# Mutating a minibinder against a Maricaulis response regulator

A lone histidine stands at one end of a helical stretch of the target, a response regulator from Maricaulis. A serine follows it, then a run of mostly aliphatic side chains, with a proline-containing loop nearby.

The target sequence, which may be a single domain of the protein: MRAFDLSRLNILLLDDSHSIRVVLKTLLRGLGVSRIYESRDSEEALVTARLCRPDLVLLDHDLGMSSGLEAIRRFRDPVHSPDAGLPIIFLAPPSLPHLARAAESAGADAILPKPVNAATLGQRIDHLMRTGSRCDAPAFSRSA

The starting minibinder, 79 residues long: QETFREYMKKKPKVEPNNAIEFTAYLVKIAKYFGEFLAEQDRKHGLSLKRLQELEEEFEEYVEEKTEKFEKKMEEKRKQ

The two are predicted to dock like this:
């Protein structure tokens, strides 16, 4: 099966660690992704999502001062979120399987075990983009 | 002041042979960078300007290692 062309995707990274975001960007660029936005916490991520209208979020389980689970809940809350249905891939260590279950309950669309590799990342993104509802491209003049 | 490249010369050399090993390698050098920043902050304090310079160096380091790995994998496909 031919892989989905990822070059058109806008991806938002939510991770408090600069060096981990560099690693994730490296993997995504290797997959052909060219539009990558970064955020360090959920407040920044929600602002960025409102402005840039990403196609999906890669969301780390640990955001330092806060948890990735709480970030999922904020994204799913239509009061806070510009798109409560935005696809979310949650990154969690396999040593903490209760986090994966909690993330699914909170509304994550997919779980990737850490450490992430390019093949599994690409496969999971491709699967979500094929099977999940996508929002139409945001209308920049939404008054229409 | 010590650069991240100088810091890394003290660490064991790693030559990843596949994508899984390469991802593990990138995660490890990111961990070393965090340790390096903590050491620099403790020894000298870490201004915003200095942090930005070191972050740029880290990005260049990762890019270099990625290019090296990609060339290695391309050569293996040709064989």
């Amino acid at each position: 099966m031919r892989a989905f062309d990822l070059s058109r995707l806008n991806i938002l990274l939510l991770d408090d660690s600069h060096s981990i975001r560099v690693v994730l960007k490296t993997l995504l660029r290797g997959l052909g992704v060219s539009r990558i936005y970064e955020s360090r916490d959920s407040e920044e991520a929600l602002v960025t999502a409102r402005l840039c209208r990403p196609d999906l979020v890669l969301l780390d389980h640990d955001l330092g001062m806060s948890s990735g689970l709480e970030a999922i809940r904020r994204f799913r809350d239509p009061v806070h979120s510009p798109d409560a249905g935005l696809p979310i891939i949650f990154l969690a260590p396999p040593s903490l399987p209760h986090l994966a279950r909690a993330a699914e309950s909170a509304g994550a669309d997919a779980i990737l075990p850490k450490p992430v590799n390019a093949a599994t990342l690409g496969q999971r993104i491709d699967h979500l983009m094929r099977t999940g509802s996508r929002c139409d491209a945001p209308a920049f003049s939404r008054s229409a | 002041q010590e650069t991240f490249r100088e810091y890394m010369k003290k660490k064991p050399k790693v030559e990843p042979n596949n994508a899984i090993e390469f991802t593990a390698y990138l995660v490890k050098i990111a961990k070393y960078f965090g340790e390096f920043l903590a050491e620099q902050d403790r020894k000298h304090g870490l201004s915003l300007k200095r942090l930005q310079e070191l972050e740029e160096e880290f990005e260049e380091y990762v890019e270099e290692k990625t290019e090296k790995f990609e060339k290695k994998m391309e050569e293996k496909r040709k064989q």

All structures and outcomes here are computed, not measured, and each change in binding reflects how a predictive model rates that variant's interface. Mutations always refer to the binder.

## p.Val27Trp and p.Leu48Lys

What happens when the starting design takes p.Val27Trp in helix 2 and p.Leu48Lys in helix 3?

Prediction: The calculation strongly favors the pair, and this design becomes the current lead. Binder Val27 only grazes target Pro115, whereas the tryptophan lies against target Ile20, Val23, Leu24, Leu27, Pro115 and Val116 and hydrogen-bonds to the Val116 backbone. Binder Phe33 also replaces Ala30 against target Ser19. Position 48 has no lasting contact before or after, so the likely cause, though not isolated, is the indole filling a hydrophobic pocket between helix and loop.

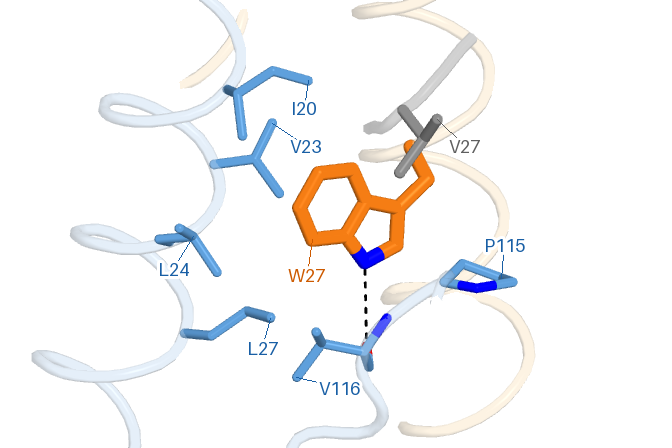
The p.Val27Trp site, with the old side chain gray, the new one orange, and target Ile20, Val23, Leu24, Leu27, Pro115 and Val116 blue. Each close-up shows one of several predicted models, with close polar atoms joined by dashes; some don't hold up in repeat predictions, and the text doesn't count them.

## p.Leu26Trp and p.Thr66Gln

How does a neighboring tryptophan, p.Leu26Trp, fare alongside p.Thr66Gln in helix 3?

Prediction: This design is strongly disfavored. In the current lead, binder Leu26 rests on target Val23 and Thr26, and binder Thr66 meets that same threonine. The variant cannot be placed reliably, so crowding by the larger side chains is only a possible explanation.

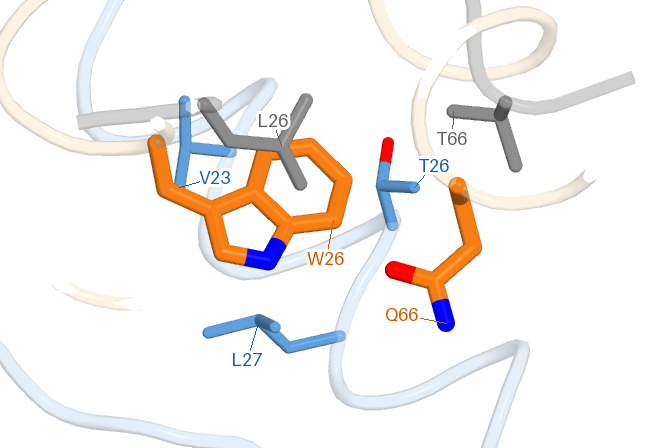
Mutations p.Leu26Trp and p.Thr66Gln beside target Val23, Thr26 and Leu27.

## p.Trp27Asp and p.Glu55Gln

What follows from adding an acid to helix 2 with p.Trp27Asp and removing one from helix 3 with p.Glu55Gln?

Prediction: The calculation disfavors these mutations by a wide margin and finds no dependable binding position. Aspartate would bring a short, charged group to the nonpolar pocket that binder Trp27 fills, which is plausibly costly. Altering binder Glu55, which lies against target His18, may also contribute.

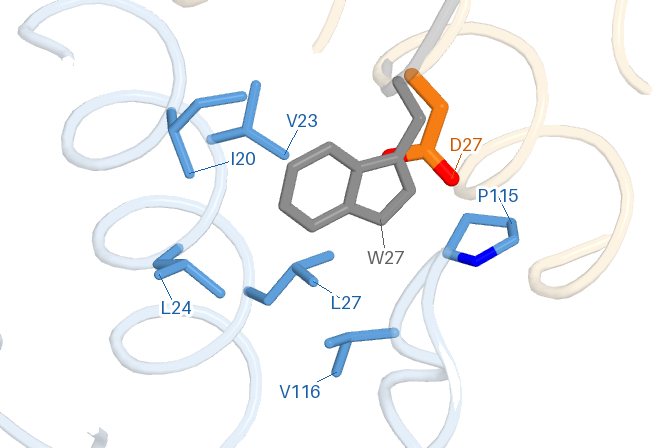
Mutation p.Trp27Asp, laid onto the earlier design's pose, near target Ile20, Val23, Leu27 and Val116.

## p.Trp27Phe and p.Glu55Tyr

What if the same positions both take aromatic rings, through p.Trp27Phe and p.Glu55Tyr?

Prediction: The pair is heavily disfavored, and its placement is uncertain. Phenylalanine cannot donate the tryptophan's hydrogen bond to target Val116, while tyrosine puts a bulky ring where glutamate meets target His18. This design does not reveal which change matters.

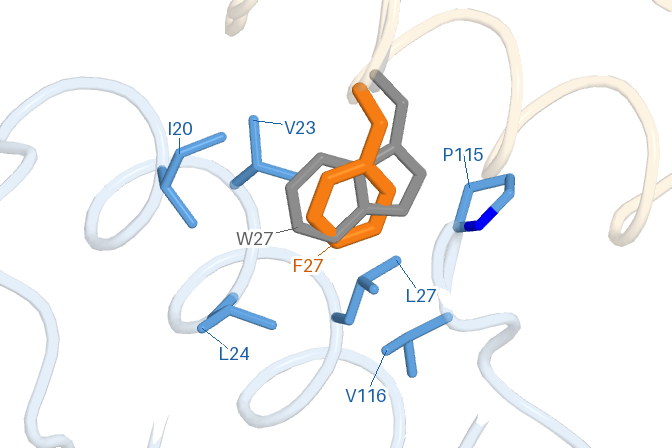
Mutation p.Trp27Phe among target Ile20, Val23, Leu24, Leu27, Pro115 and Val116.

## p.Thr23Glu and p.Trp27Phe

How does p.Trp27Phe do when its partner is p.Thr23Glu, one turn away in helix 2?

Prediction: The calculation strongly disfavors the combination. Binder Thr23 ordinarily touches target Leu27 and Asn117, and a longer, charged side chain may fit poorly at this rim of the pocket. With no trustworthy model of the complex, that remains an inference.

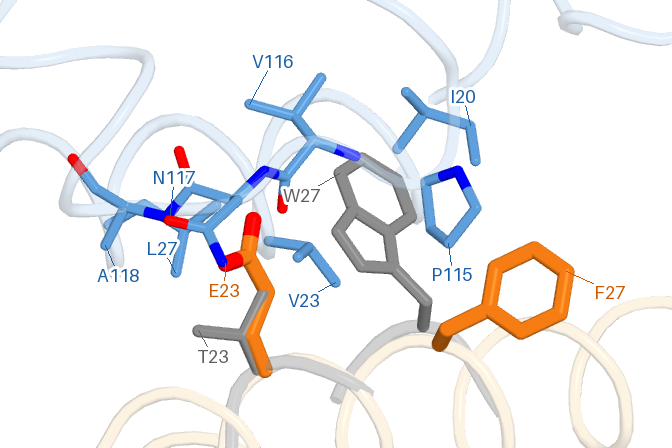
Mutations p.Trp27Phe and p.Thr23Glu, laid onto the earlier design's pose, near target Val23, Leu27, Val116 and Asn117.

## p.Ala30Glu and p.Glu59Asn

What is the effect of p.Ala30Glu in helix 2 together with p.Glu59Asn in helix 3?

Prediction: The design is sharply disfavored, and no reliable arrangement emerges. Binder Ala30 just brushes target Ser19, Ile20 and Val23, so there may be little room for glutamate. The shorter asparagine might also lose the contact of binder Glu59 with target Val22.

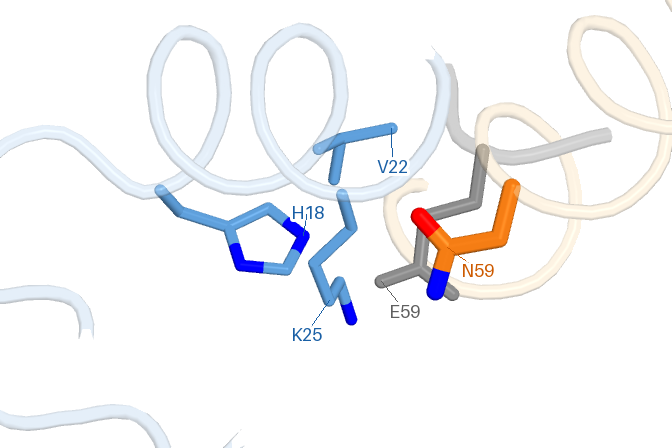
Mutation p.Glu59Asn with target His18, Val22 and Lys25.

## p.Thr23Trp and p.Val62Met

How does the interface respond to larger side chains from p.Thr23Trp in helix 2 and p.Val62Met in helix 3?

Prediction: They are strongly disfavored by the calculation. Binder Trp23 keeps the threonine's contacts and adds target Thr26 and Ala118, while binder Ala30 regains target Ser19. However, binder Met62 holds only target Val22, positions 62 and 66 both lose target Thr26, and binder Leu26 loses target Val23. The added bulk seems to come at the expense of existing packing.

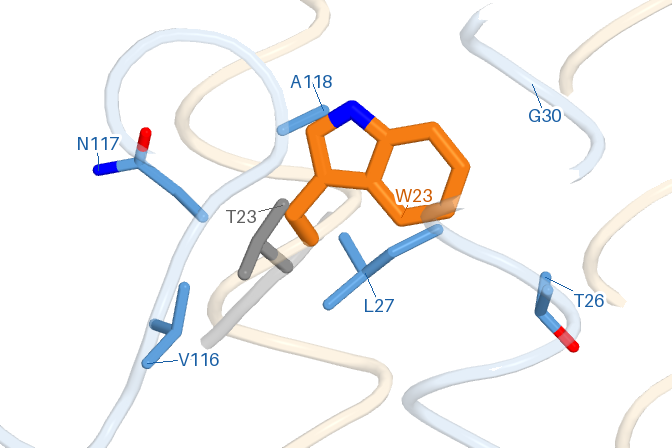
Mutation p.Thr23Trp near target Thr26, Leu27, Asn117 and Ala118.

## p.Phe33Tyr and p.Gly34Asp

What comes of placing polar groups farther along helix 2, with p.Phe33Tyr and p.Gly34Asp?

Prediction: The calculation favors this design, and both mutations are carried forward into the current lead. Binder Tyr33 leans on target Ser19 as phenylalanine does. Binder Gly34 has no persistent contact, but Asp34 hydrogen-bonds to that serine. A carboxylate suits a hydroxyl partner, and replacing glycine may steady the helix, although neither mutation is tested alone.

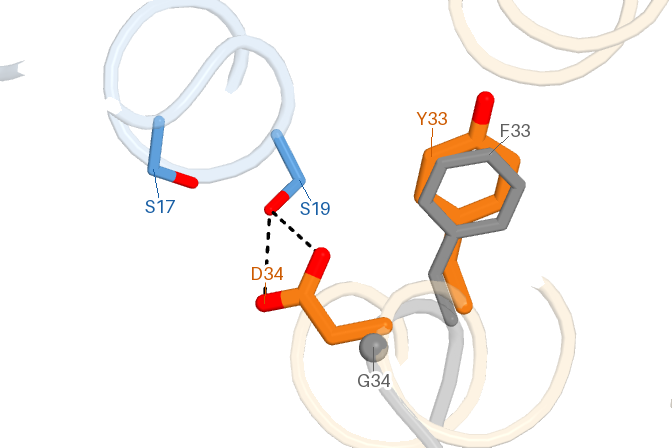
Mutations p.Phe33Tyr and p.Gly34Asp beside target Ser17 and Ser19.

## p.Trp27Thr and p.Asp34Leu

Where do p.Trp27Thr at the pocket and p.Asp34Leu near the target's serine leave the design?

Prediction: It is heavily disfavored against the current lead, and the binder sits differently. Binder Thr27 touches target Asn117 and hydrogen-bonds to the backbone of target Ala118, without the tryptophan's pocket contacts. Binder Leu34 meets target Val23 instead of bonding to target Ser19. The shift probably reflects the loss of a large anchoring ring.

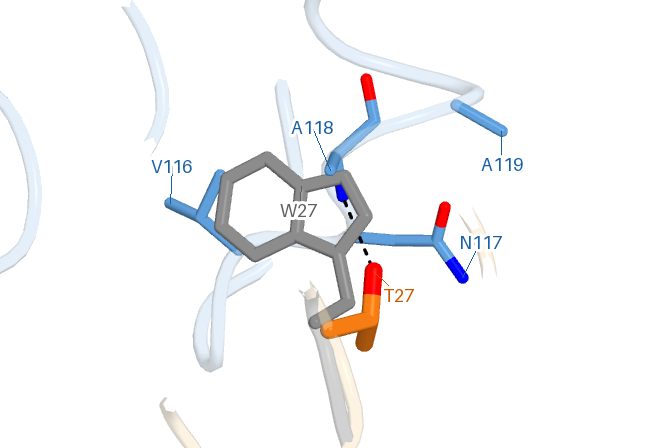
Mutation p.Trp27Thr, with the old binder laid onto the new pose, near target Val116, Asn117, Ala118 and Ala119.

## p.Leu26Tyr and p.Trp27Gln

What if the aromatic ring moves back one position, through p.Leu26Tyr and p.Trp27Gln?

Prediction: The calculation disfavors the exchange by a large margin. In an altered orientation, binder Tyr26 gives up the leucine's contact with target Thr26, lies against target Val23, Leu27 and Val116, and takes over the hydrogen bond to the Val116 backbone. Binder Gln27 only skims target Leu27 and Ala118. That bond apparently cannot make up for a less completely filled pocket.

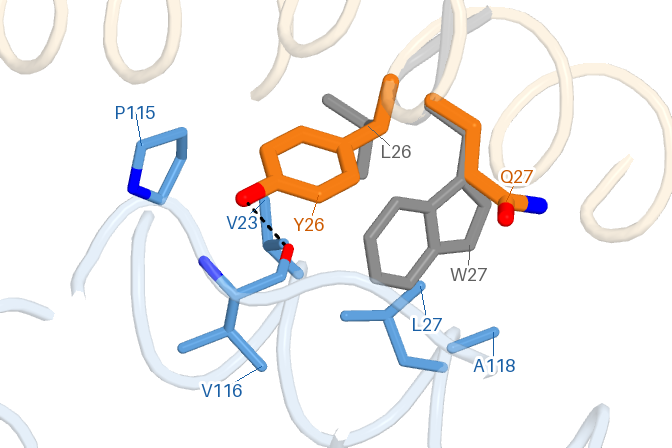
Mutations p.Trp27Gln and p.Leu26Tyr, with the old binder laid onto the new pose, near target Val23, Leu27, Val116 and Ala118.

## p.Leu26Phe and p.Glu59Leu

How do two nonpolar replacements, p.Leu26Phe and p.Glu59Leu, compare with the current lead?

Prediction: They are strongly disfavored, leaving the binding geometry unresolved. Binder Glu59 hydrogen-bonds to target His18 in the current lead, which a leucine side chain cannot do. A rigid ring at binder position 26 may also fit target Val23 and Thr26 less well than leucine.

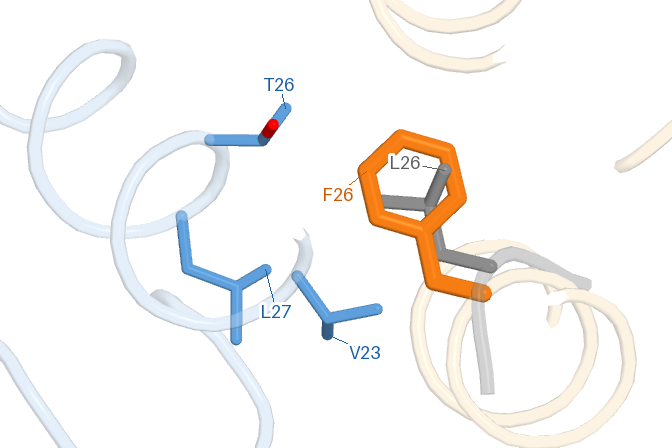
Mutation p.Leu26Phe with target Val23, Thr26 and Leu27.

## p.Leu26Met and p.Phe58Trp

What results from a flexible chain in helix 2, p.Leu26Met, and a larger ring in helix 3, p.Phe58Trp?

Prediction: The calculation heavily disfavors the two together. Binder Trp58 keeps the phenylalanine's contacts with target Ser19 and Val22 and adds a hydrogen bond to the Ser19 backbone. Yet binder Met26 retains only target Val23, and binder Trp27 trades target Leu27 for Lys114, suggesting a less snug seating.

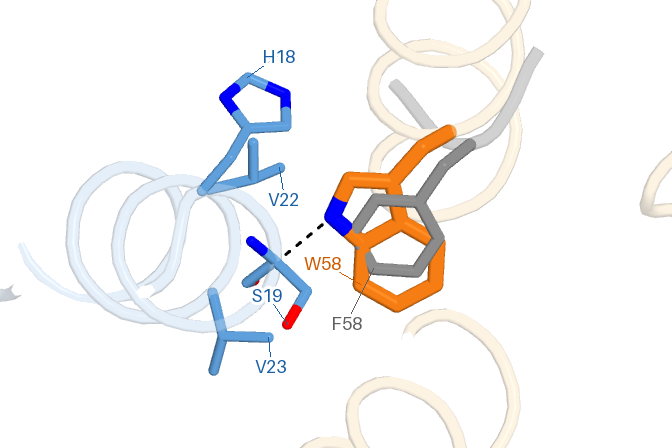
Mutation p.Phe58Trp beside target His18, Ser19, Val22 and Val23.

## p.Asp34Gly and p.Phe58Asn

What happens when p.Asp34Gly restores the glycine and p.Phe58Asn swaps a ring for a small amide?

Prediction: The design is about level with the current lead, which stays in place. Binder position 34 loses its bond to target Ser19, and binder Trp27 loses target Leu27. Binder Asn58 touches target His18 and Ser19 but not Val22, while binder Glu59 gains a salt bridge to target Lys25. The gains may offset the losses.

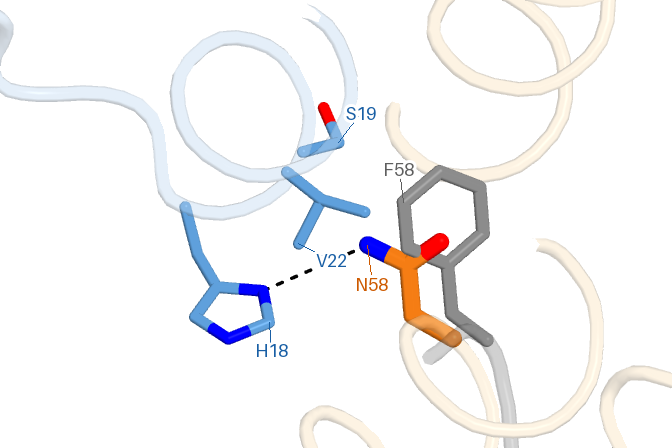
Mutation p.Phe58Asn with target His18, Ser19 and Val22.

## p.Thr23Ser and p.Trp27Phe

How does trimming both rim and pocket residues, with p.Thr23Ser and p.Trp27Phe, turn out?

Prediction: The calculation neither clearly favors nor disfavors it, so the current lead is kept. Binder Ser23 preserves the contacts with target Leu27 and Asn117. Binder Phe27 occupies most of the pocket, lacking only target Leu24 and the backbone hydrogen bond. This suggests that the bond is dispensable, and that the earlier phenylalanine designs may suffer mainly from their partner mutations, though they also lack binder Tyr33 and Asp34.

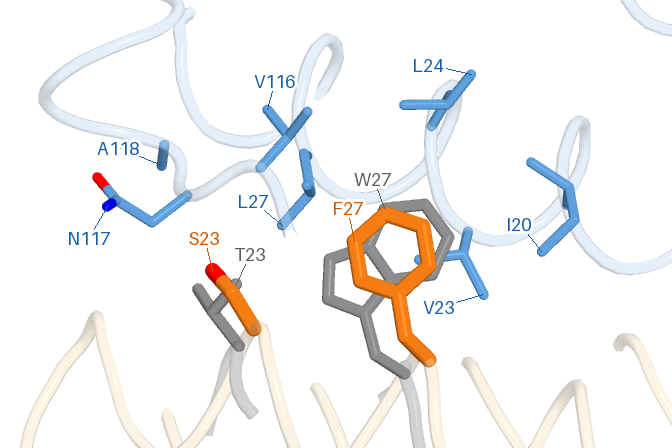
Mutations p.Trp27Phe and p.Thr23Ser near target Ile20, Val23, Leu27, Val116 and Asn117.

## p.Tyr33Asn and p.Val62Leu

What do a smaller residue from p.Tyr33Asn and a longer one from p.Val62Leu bring?

Prediction: This pair is disfavored by the calculation. Binder Asn33 replaces ring packing on target Ser19 with a hydrogen bond, and binder Asp34 gains one to target Ser17. Binder Leu62 keeps target Val22 but exchanges Thr26 for Val23. Binder Leu26 also loses target Thr26, and binder Thr23 and Trp27 lose target Leu27. The lost packing appears to outweigh the new bonds.

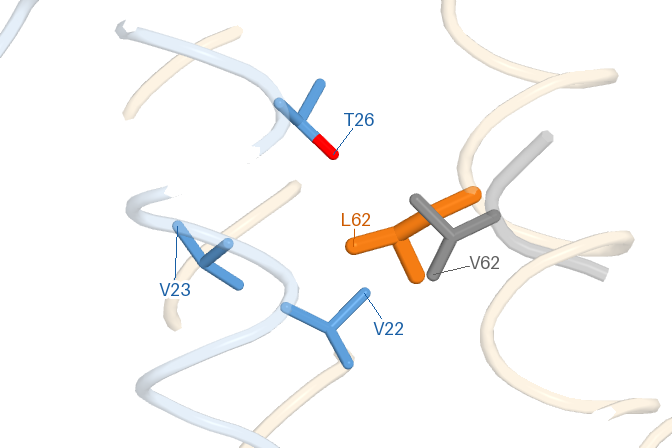
Mutation p.Val62Leu beside target Val22, Val23 and Thr26.

## p.Glu55Leu and p.Phe58Tyr

How do p.Glu55Leu and p.Phe58Tyr fare at the histidine end of the site?

Prediction: The calculation disfavors them. Binder Leu55 still touches target His18, and binder Tyr58 keeps target Ser19 and Val22 while adding a hydrogen bond to the serine's backbone. Binder Trp27 loses target Leu27. These small differences do not clearly explain the result, although histidine may prefer an acidic neighbor.

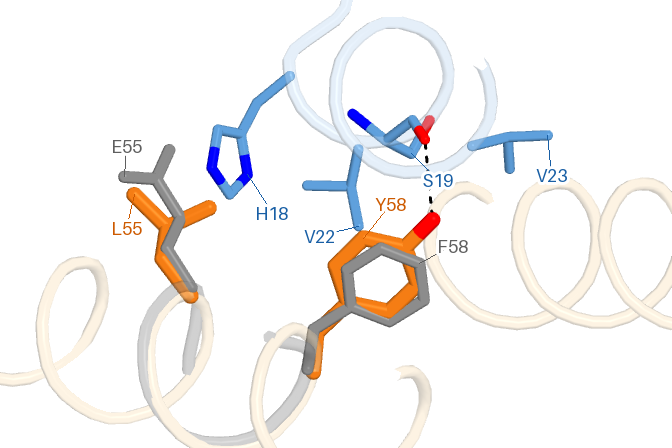
Mutations p.Phe58Tyr and p.Glu55Leu with target His18, Ser19, Val22 and Val23.

## What this target wants from a binder

The best design overall carries p.Val27Trp, p.Phe33Tyr, p.Gly34Asp and p.Leu48Lys. It is strongly favored over the start, and its interface is predicted with confidence.

Its sequence: QETFREYMKKKPKVEPNNAIEFTAYLWKIAKYYDEFLAEQDRKHGLSKKRLQELEEEFEEYVEEKTEKFEKKMEEKRKQ

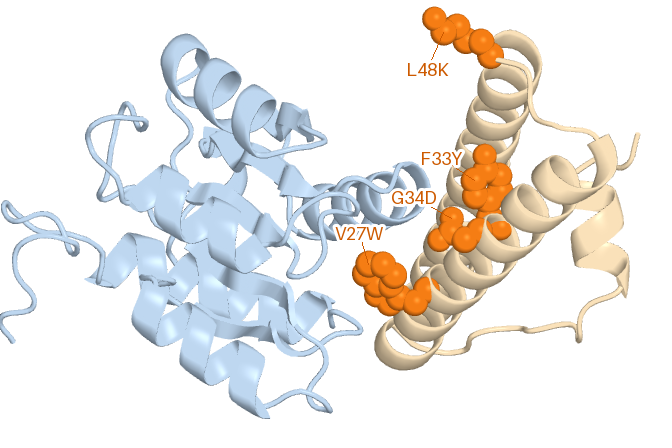
The whole final complex, with the target pale blue, the binder pale orange, and side chains that differ from the start as orange spheres.

Above all, the predictions favor an aromatic side chain at binder position 27, in the pocket between the target's helix and its Pro115 and Val116. Tryptophan serves, and phenylalanine roughly matches it when paired with binder Ser23. Around this anchor, the favored binders have a small hydroxyl residue at 23, with Leu26, Val62 and Thr66 covering target Val22, Val23 and Thr26.

At the polar end, the predictions favor binder Tyr33, Asp34 and Phe58 around target Ser19, and binder Glu55 and Glu59 beside target His18. There is some latitude here, since binder Gly34 and Asn58 together do about as well.

The predictions argue against polar, nonaromatic residues at binder position 27, extra bulk at 23, 26, 30, 58 or 62, and replacing those glutamates, though each caution rests on paired mutations. Designs that gain a hydrogen bond while losing hydrophobic packing are repeatedly disfavored.